# Tuning a minibinder against a Chryseobacterium DUF1573 protein

The starting design is a 65-residue minibinder with three helices, and it has no reliably modelled position on its target, a DUF1573 domain-containing protein from Chryseobacterium.

Target sequence: MKNLKITLLLAVLACSPFYANVLPTENTPIVRVLADAIKWKSESIDVGNIPQGKPKVIRFEFTNITKKPIIIENVAPSCGCTTADYTKTPILPGKTGFVEASYNAAASGAFMKTVNVTTSDSKTPKTLSFKGTVVAS

Starting binder: GSFYYYYYYFSRRFFRKYPEFRRFYRKQEKKMKKYFKKNGKEDKDYYREQMMAMMEITFEKYFQQ

The predicted pose of the binder on its target:
């Protein structure tokens, strides 16, 4: 069953100039030791002191370290003070994807906020965090 | 050409059998198409590669329950 579906997909790919880049056999022998298919550059970012009322953009980047494509299915900020943007297209093997949080910095003082990211390679959402201090102006 | 015909033909046959994965694929496809429409001209080869990657993701998700 699984092999039949993969075989049909490969047959379609074999009729295209991209067939060498999507063969799943190259993906199988590579390590699953760490359990994660995604390597984040940083999962927690401290932005230090930022001015009140000026939105701050925090960028989280990751690399797809597998031989299979991955998508970002959903990104959920922890509060309405944060909006998110993210890579809307598949992240191909060896390529990078991103999640950007835009924090409005309306409330002064120390903050710690999170963004929950759901990707196609995992059933468990990834929690990214950012923190800092809004300095009143 | 004939490549796109084979792609659409196989996807329709498989999605009739697995409607929950058809709903997943269509949701992600809509997001991707909106992105390409807003963010500029599509290269035909790049768009095709992304569509095939999305289909692969959909099939892998079905088997990774």
């Amino acid at each position: 069953m699984k092999n039949l579906k993969i075989t049909l997909l490969l047959a379609v790919l074999a009729c295209s100039p991209f067939y060498a880049n999507v063969l799943p056999t190259e993906n199988t022998p590579i390590v699953r030791v760490l359990a994660d298919a995604i390597k984040w550059k940083s999962e927690s970012i401290d932005v230090g002191n930022i001015p009140q009322g000026k939105p701050k953009v925090i960028r989280f980047e990751f690399t797809n370290i597998t031989k299979k494509p991955i998508i970002i299915e959903n990104v959920a900020p922890s509060c309405g003070c944060t909006t998110a943007d993210y890579t809307k297209t598949p992240i191909l093997p060896g390529k990078t994807g991103f999640v950007e949080a835009s924090y409005n910095a309306a409330a002064s003082g120390a903050f710690m906020k999170t963004v929950n990211v759901t990707t196609s390679d995992s059933k468990t959402p990834k929690t990214l965090s950012f923190k800092g201090t809004v300095v009143a102006s | 050409g004939s490549f796109y015909y084979y792609y659409y033909y196989f996807s329709r046959r498989f999605f009739r059998k697995y409607p929950e994965f058809r709903r997943f694929y269509r949701k992600q496809e809509k997001k991707m198409k909106k992105y390409f429409k807003k963010n500029g001209k599509e290269d035909k080869d790049y768009y095709r590669e992304q569509m095939m990657a999305m289909m692969e993701i959909t099939f892998e998700k079905y088997f990774q329950q």

All structures and binding changes here come from computation, and none has been checked by experiment. Each mutant carries swaps in the binder and is compared with the reference, the best design up to that point.

## 1. What does F14H/Y18F do?

Binder F14 lies in helix 1 and Y18 in the following loop. Neither has a known partner on the target.

Prediction: Binding is expected to stay about the same. Neither H14 nor F18 keeps a consistent hold on the target, which may explain the indifference. The starting design remains the reference.

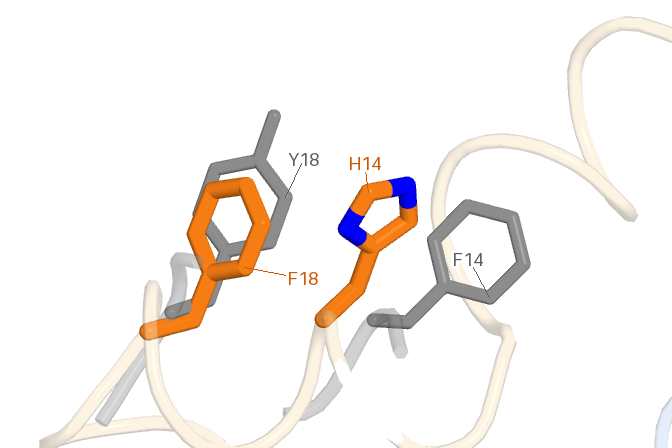
F14H/Y18F, with no target residue near enough to draw; close-ups show old side chains in gray, new ones in orange and target residues in blue. Throughout, dashed lines are the polar contacts of just the one model drawn; the description keeps to bonds found in a majority of the models.

## 2. How does F3Y/K31F fare?

This mutant adds a hydroxyl to F3 in helix 1 and trades the charge of K31 in helix 2 for an aromatic ring. The old residues have no established contacts.

Prediction: The pair is predicted to impair binding and is dropped. The binder's placement stays uncertain, so contacts offer no explanation.

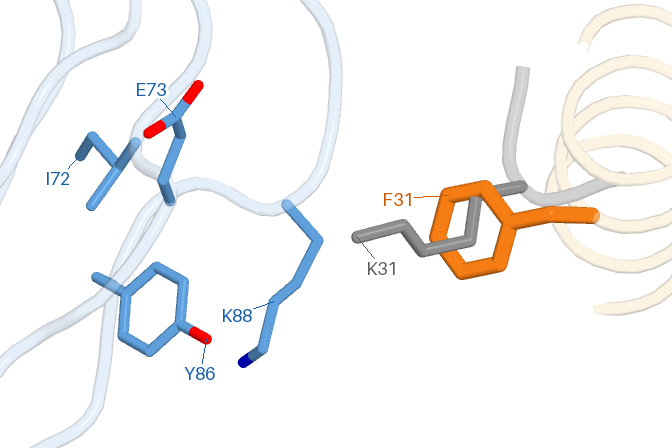
K31F with target I72, E73, Y86 and K88.

## 3. What about M32Q/Y35L?

Both positions are in helix 2, with no defined partners. Methionine becomes a polar amide, and tyrosine a smaller aliphatic residue.

Prediction: This mutant is predicted to bind more weakly and is set aside. Losing nonpolar and aromatic surface could matter, but there is no dependable model of the complex to confirm it.

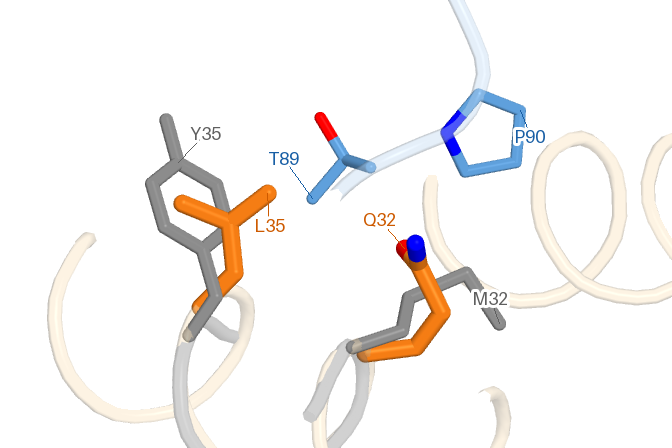
M32Q/Y35L with target T89 and P90.

## 4. What happens with Q50R/A53K?

Long, positively charged side chains replace two neutral ones in helix 3, neither of which has known contacts.

Prediction: The change is computed to be unfavorable, and the reference stands. The binder still finds no clear position, leaving the cause open.

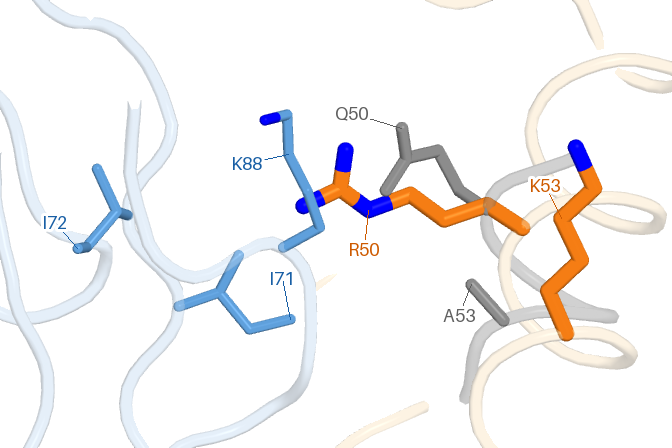
Q50R/A53K with target I71, I72 and K88.

## 5. What comes of M54A/E56L?

Also in helix 3, M54 shrinks to alanine and acidic E56 turns hydrophobic. What the originals touch is undetermined.

Prediction: These swaps are expected to reduce affinity and are not kept. With the complex unresolved, the loss cannot be traced to either.

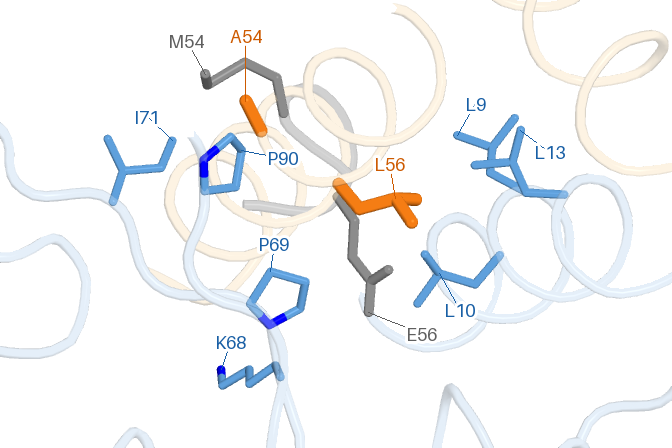
M54A/E56L with target K68, P69, I71 and P90, among others.

## 6. How does Q28R/D45E compare?

Q28 in helix 2 gains a positive charge, while D45 in helix 3 lengthens by one carbon. Neither starts with an identifiable partner.

Prediction: The mutant is predicted to bind more weakly, so the starting design stays. No trustworthy contacts emerge to say why.

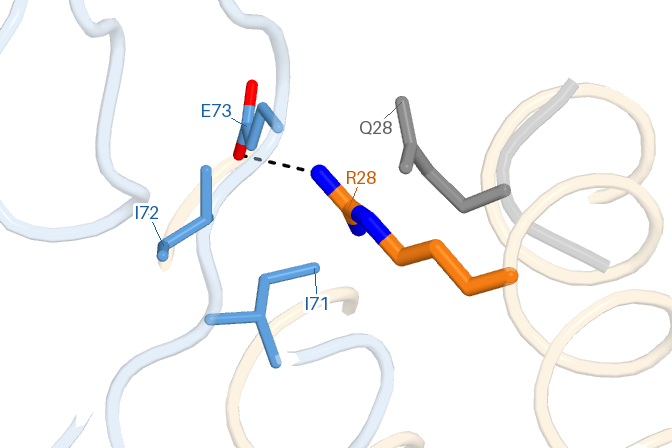
Q28R with target I71, I72 and E73.

## 7. What does Q28H/K30R do?

In helix 2, Q28 becomes a histidine ring and K30 becomes another basic residue. Again, the old side chains have no assigned contacts.

Prediction: The pair is predicted to improve binding greatly and becomes the reference. The binder now has a defined position, with H28 resting against target I71 and E73, while R30 has no lasting contact. A compact, polar ring plausibly suits a spot where a hydrophobic residue lies near an acid. That makes H28 the likelier contributor, though it is not tested alone.

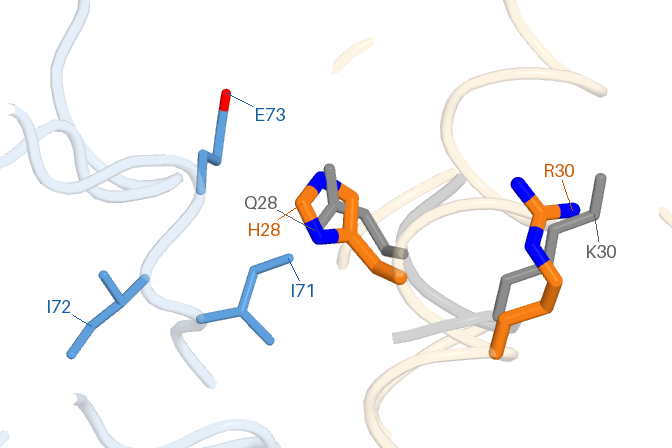
Q28H/K30R with target I71, I72 and E73.

## 8. What about F36R/A53W?

F36 in helix 2 leans on target T89, and A53 in helix 3 fits against target P69 and P90. One trades its ring for a charge, and the other gains a large ring.

Prediction: The swaps are computed to be strongly unfavorable and are discarded. The binder loses its defined placement. Tryptophan may crowd the prolines, arginine may be a poor substitute for phenylalanine's packing, or both.

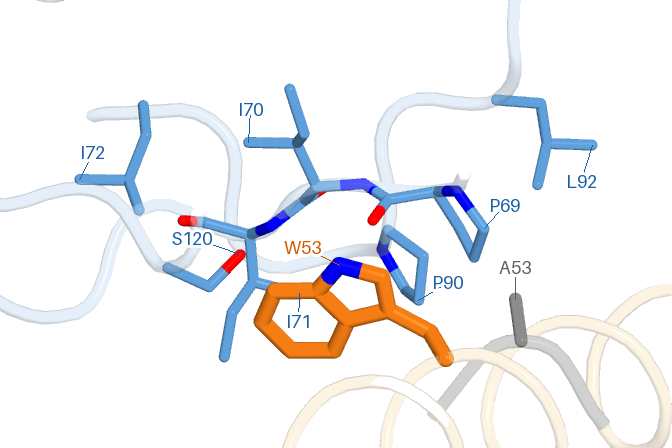
A53W overlaid on the reference complex, with nearby target residues including P69, I71 and P90.

## 9. How does S11R/F24Y fare?

S11 in helix 1 has no regular partner. F24 in helix 2 lies against target I71 and E73, and the swap adds a hydroxyl to its ring.

Prediction: This mutant is predicted to bind more tightly and takes over as the reference. The binder shifts, and Y24 both packs against E73 and hydrogen-bonds to it, while R11 stays unengaged. Giving the carboxylate a donor probably helps, although the second swap and the shift may also contribute.

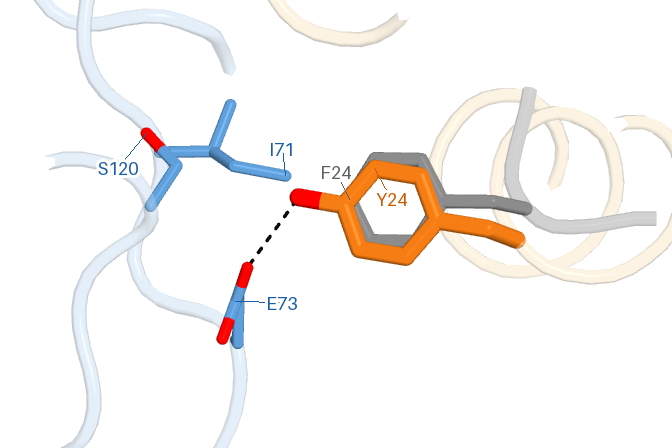
F24Y with target I71, E73 and S120.

## 10. What happens with K41L/Q64N?

K41, in the loop after helix 2, makes no persistent contact. Q64, near the end of helix 3, only grazes target S120, D121 and K123.

Prediction: Affinity is expected to be essentially unchanged, and the reference is retained. L41 is also unengaged, and N64 brushes target K68 and K123. As the binder shifts, its Y24 and Y35 pick up target I71 and K88, while its E49 and M54 lose target L92 and P90. The gains and losses may cancel.

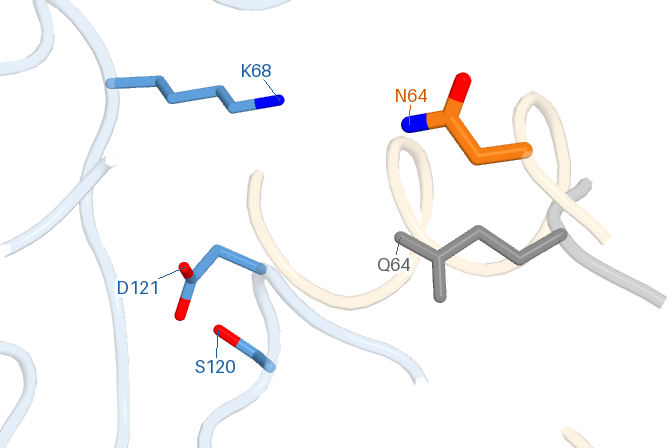
Q64N with target K68, S120 and D121.

## 11. What comes of Y18N/E60Q?

Loop residue Y18 has no stable contact, while E60 in helix 3 rests on target K68. Both become neutral amides.

Prediction: The swaps are expected to enhance affinity and are carried forward. N18 stays out of the interface and Q60 still lies against K68, but the binder shifts and its K61 now meets target S120. Removing an acid beside a lysine is not an obvious gain, so the benefit may come from the adjusted fit.

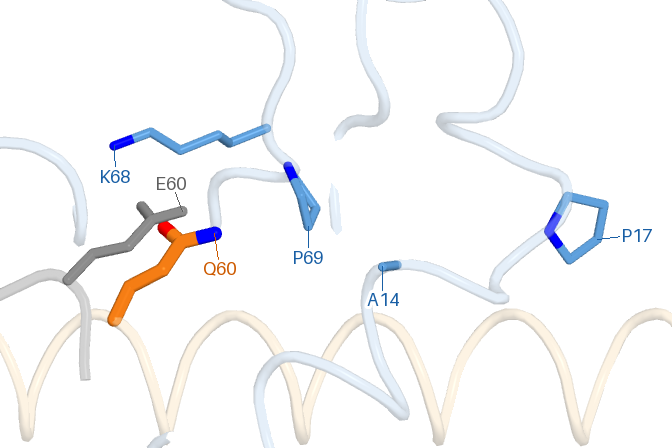
E60Q with target A14, P17, K68 and P69.

## 12. How does Q50Y/K61R compare?

In helix 3, Q50 lightly touches target T89, P90 and L92. K61 forms a salt bridge with target E73 and packs against target S120.

Prediction: The pair is predicted to impair binding severely and is rejected. The complex is no longer modelled with confidence. Both replacements are bulkier and could disturb the fit, even though arginine preserves the charge.

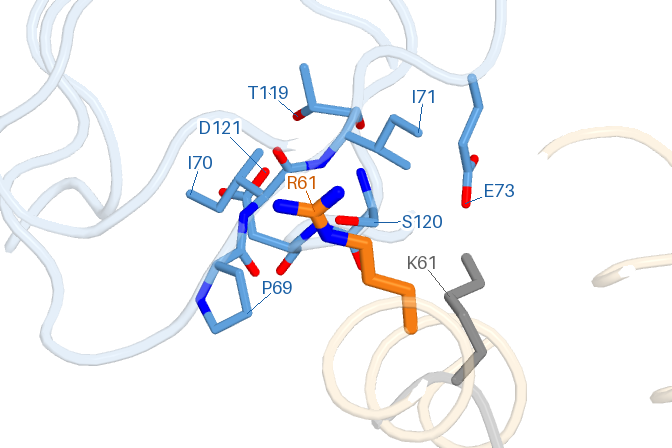
K61R overlaid on the reference complex, with nearby target residues including I71, E73 and S120.

## 13. What does I57Y/Y62K do?

I57 in helix 3 nestles among target P69, I70, I71 and P90. Y62, further along, has no consistent partner.

Prediction: Far weaker binding is predicted, and the reference holds. The binder's position becomes uncertain. A long, hydroxyl-tipped ring may not fit the nonpolar patch that isoleucine fills, though Y62K could also do harm.

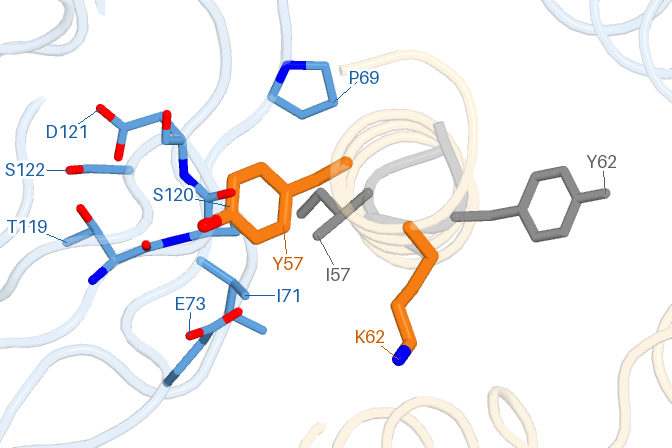
I57Y/Y62K overlaid on the reference complex, with nearby target residues including P69, I71 and E73.

## 14. What about Y24F/K61R?

Both binder residues engage target E73: Y24 through packing and a hydrogen bond, K61 through a salt bridge. K61 also touches target S120.

Prediction: The combination is computed to be unfavorable and is not adopted. F24 keeps the packing but cannot make the hydrogen bond, and R61 keeps the salt bridge but loses S120. Either loss could account for the result, which fits the earlier hint that the hydroxyl matters.

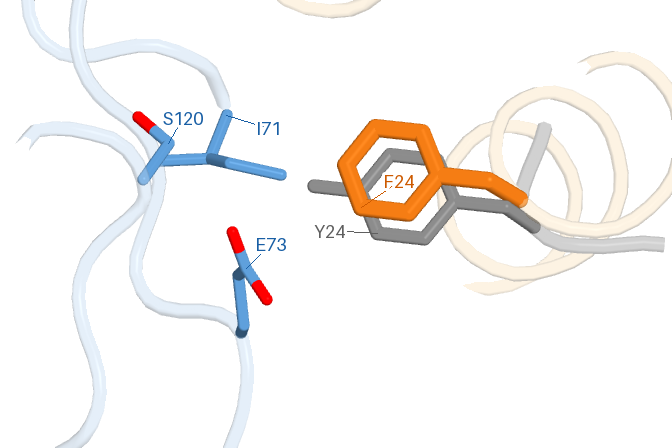
Y24F with target I71, E73 and S120.

## 15. How does K17L/K61Q fare?

Two lysines lose their charge. K17 in helix 1 has no lasting contact, whereas K61 pairs with target E73 and lies against target S120.

Prediction: These swaps are expected to reduce affinity sharply and are left behind. No reliable placement survives. Glutamine cannot form the salt bridge, making K61Q the more likely culprit, though the two effects are not separated.

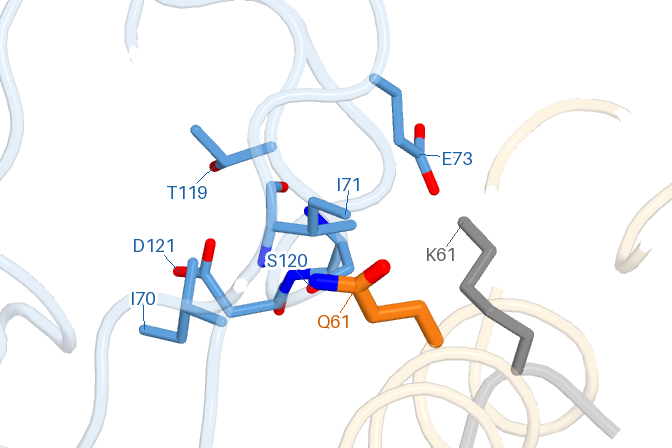
K61Q overlaid on the reference complex, with nearby target residues including I71, E73 and S120.

## 16. What happens with H28Q/Q60E?

Both positions return to their starting residues. In the reference, H28 contacts target I71 and E73, and Q60 contacts target K68.

Prediction: The mutant is predicted to bind much more weakly, so H28 and Q60 stay. Q28 reaches I71 but not E73, and binder K61 loses target S120. E60 keeps its packing and even gains a salt bridge to K68, so an added ion pair is no guarantee of a better design. Since earlier references accommodate E60, losing histidine is probably the larger cost.

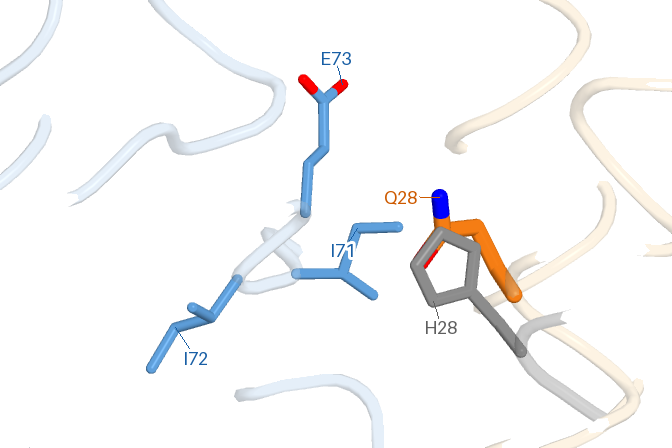
H28Q with target I71, I72 and E73.

## 17. What comes of K31E/Q60D?

K31 in helix 2 hydrogen-bonds to target Y86, and Q60 rests on target K68. Both become acids.

Prediction: The pair is computed to be roughly neutral, leaving the reference in place. The hydrogen bond goes, E31 just skims target K88, and D60 only brushes K68. The old contacts may be dispensable, or placing acids near lysines may offset their loss.

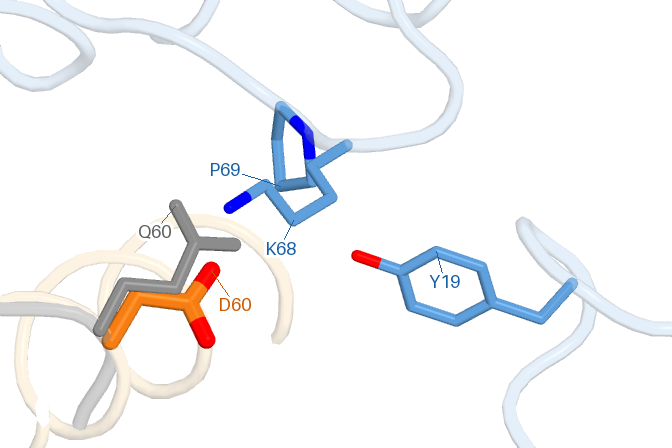
Q60D with target Y19, K68 and P69.

## 18. How does E56M/K61R compare?

E56 in helix 3 lies against target P69 and becomes hydrophobic. K61, the partner of target E73 and S120, becomes arginine.

Prediction: The swaps are predicted to impair binding heavily and are not kept. The binder has no dependable position. Every mutant containing K61R fares worse, which casts suspicion on arginine, but it always has a companion swap. E56L also appeared in a weaker mutant, so a hydrophobic residue at 56 may share the blame.

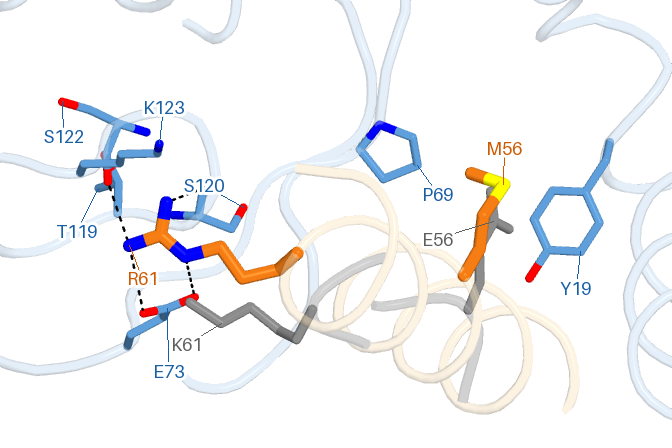
E56M/K61R with nearby target residues including P69, E73 and S120.

## What this target wants

The best design overall is mutant 11, which carries S11R/Y18N/F24Y/Q28H/K30R/E60Q. It is predicted to bind far more tightly than the start, through a confidently modelled interface.

Final binder: GSFYYYYYYFRRRFFRKNPEFRRYYRKHERKMKKYFKKNGKEDKDYYREQMMAMMEITFQKYFQQ

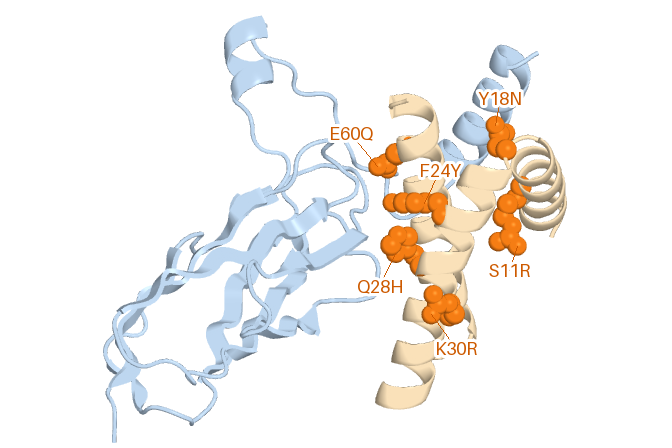
The final complex, with the target in pale blue, the binder in pale orange and side chains that differ from the start as orange spheres.

Binder helices 2 and 3 carry the interface. Around target E73, the predictions favor a hydrogen-bonding tyrosine at binder position 24, a histidine at 28 that also covers target I71, and a lysine at 61 that supplies a salt bridge and reaches target S120.

Beside this polar cluster, the models favor close nonpolar packing. Small A53 meets target P69 and P90, branched I57 covers those prolines plus I70 and I71, and M54 adds contact with target I71. Binder M32, Y35 and F36 gather around target T89, with M32 extending to P90.

Polar residues line the edges. Binder E56 and Q60 rest against target P69 and K68, and K31 hydrogen-bonds to target Y86. Binder Q64 hydrogen-bonds to the backbone of target S120 and, through its own backbone, to target K123. Positions 31, 60 and 64 appear to tolerate some change.

With the caveat that every swap is tested as part of a pair, the predictions argue against bulky replacements at 53 and 57, arginine at 36, hydrophobic residues at 56, and giving up Y24, H28 or K61, even for a close chemical relative.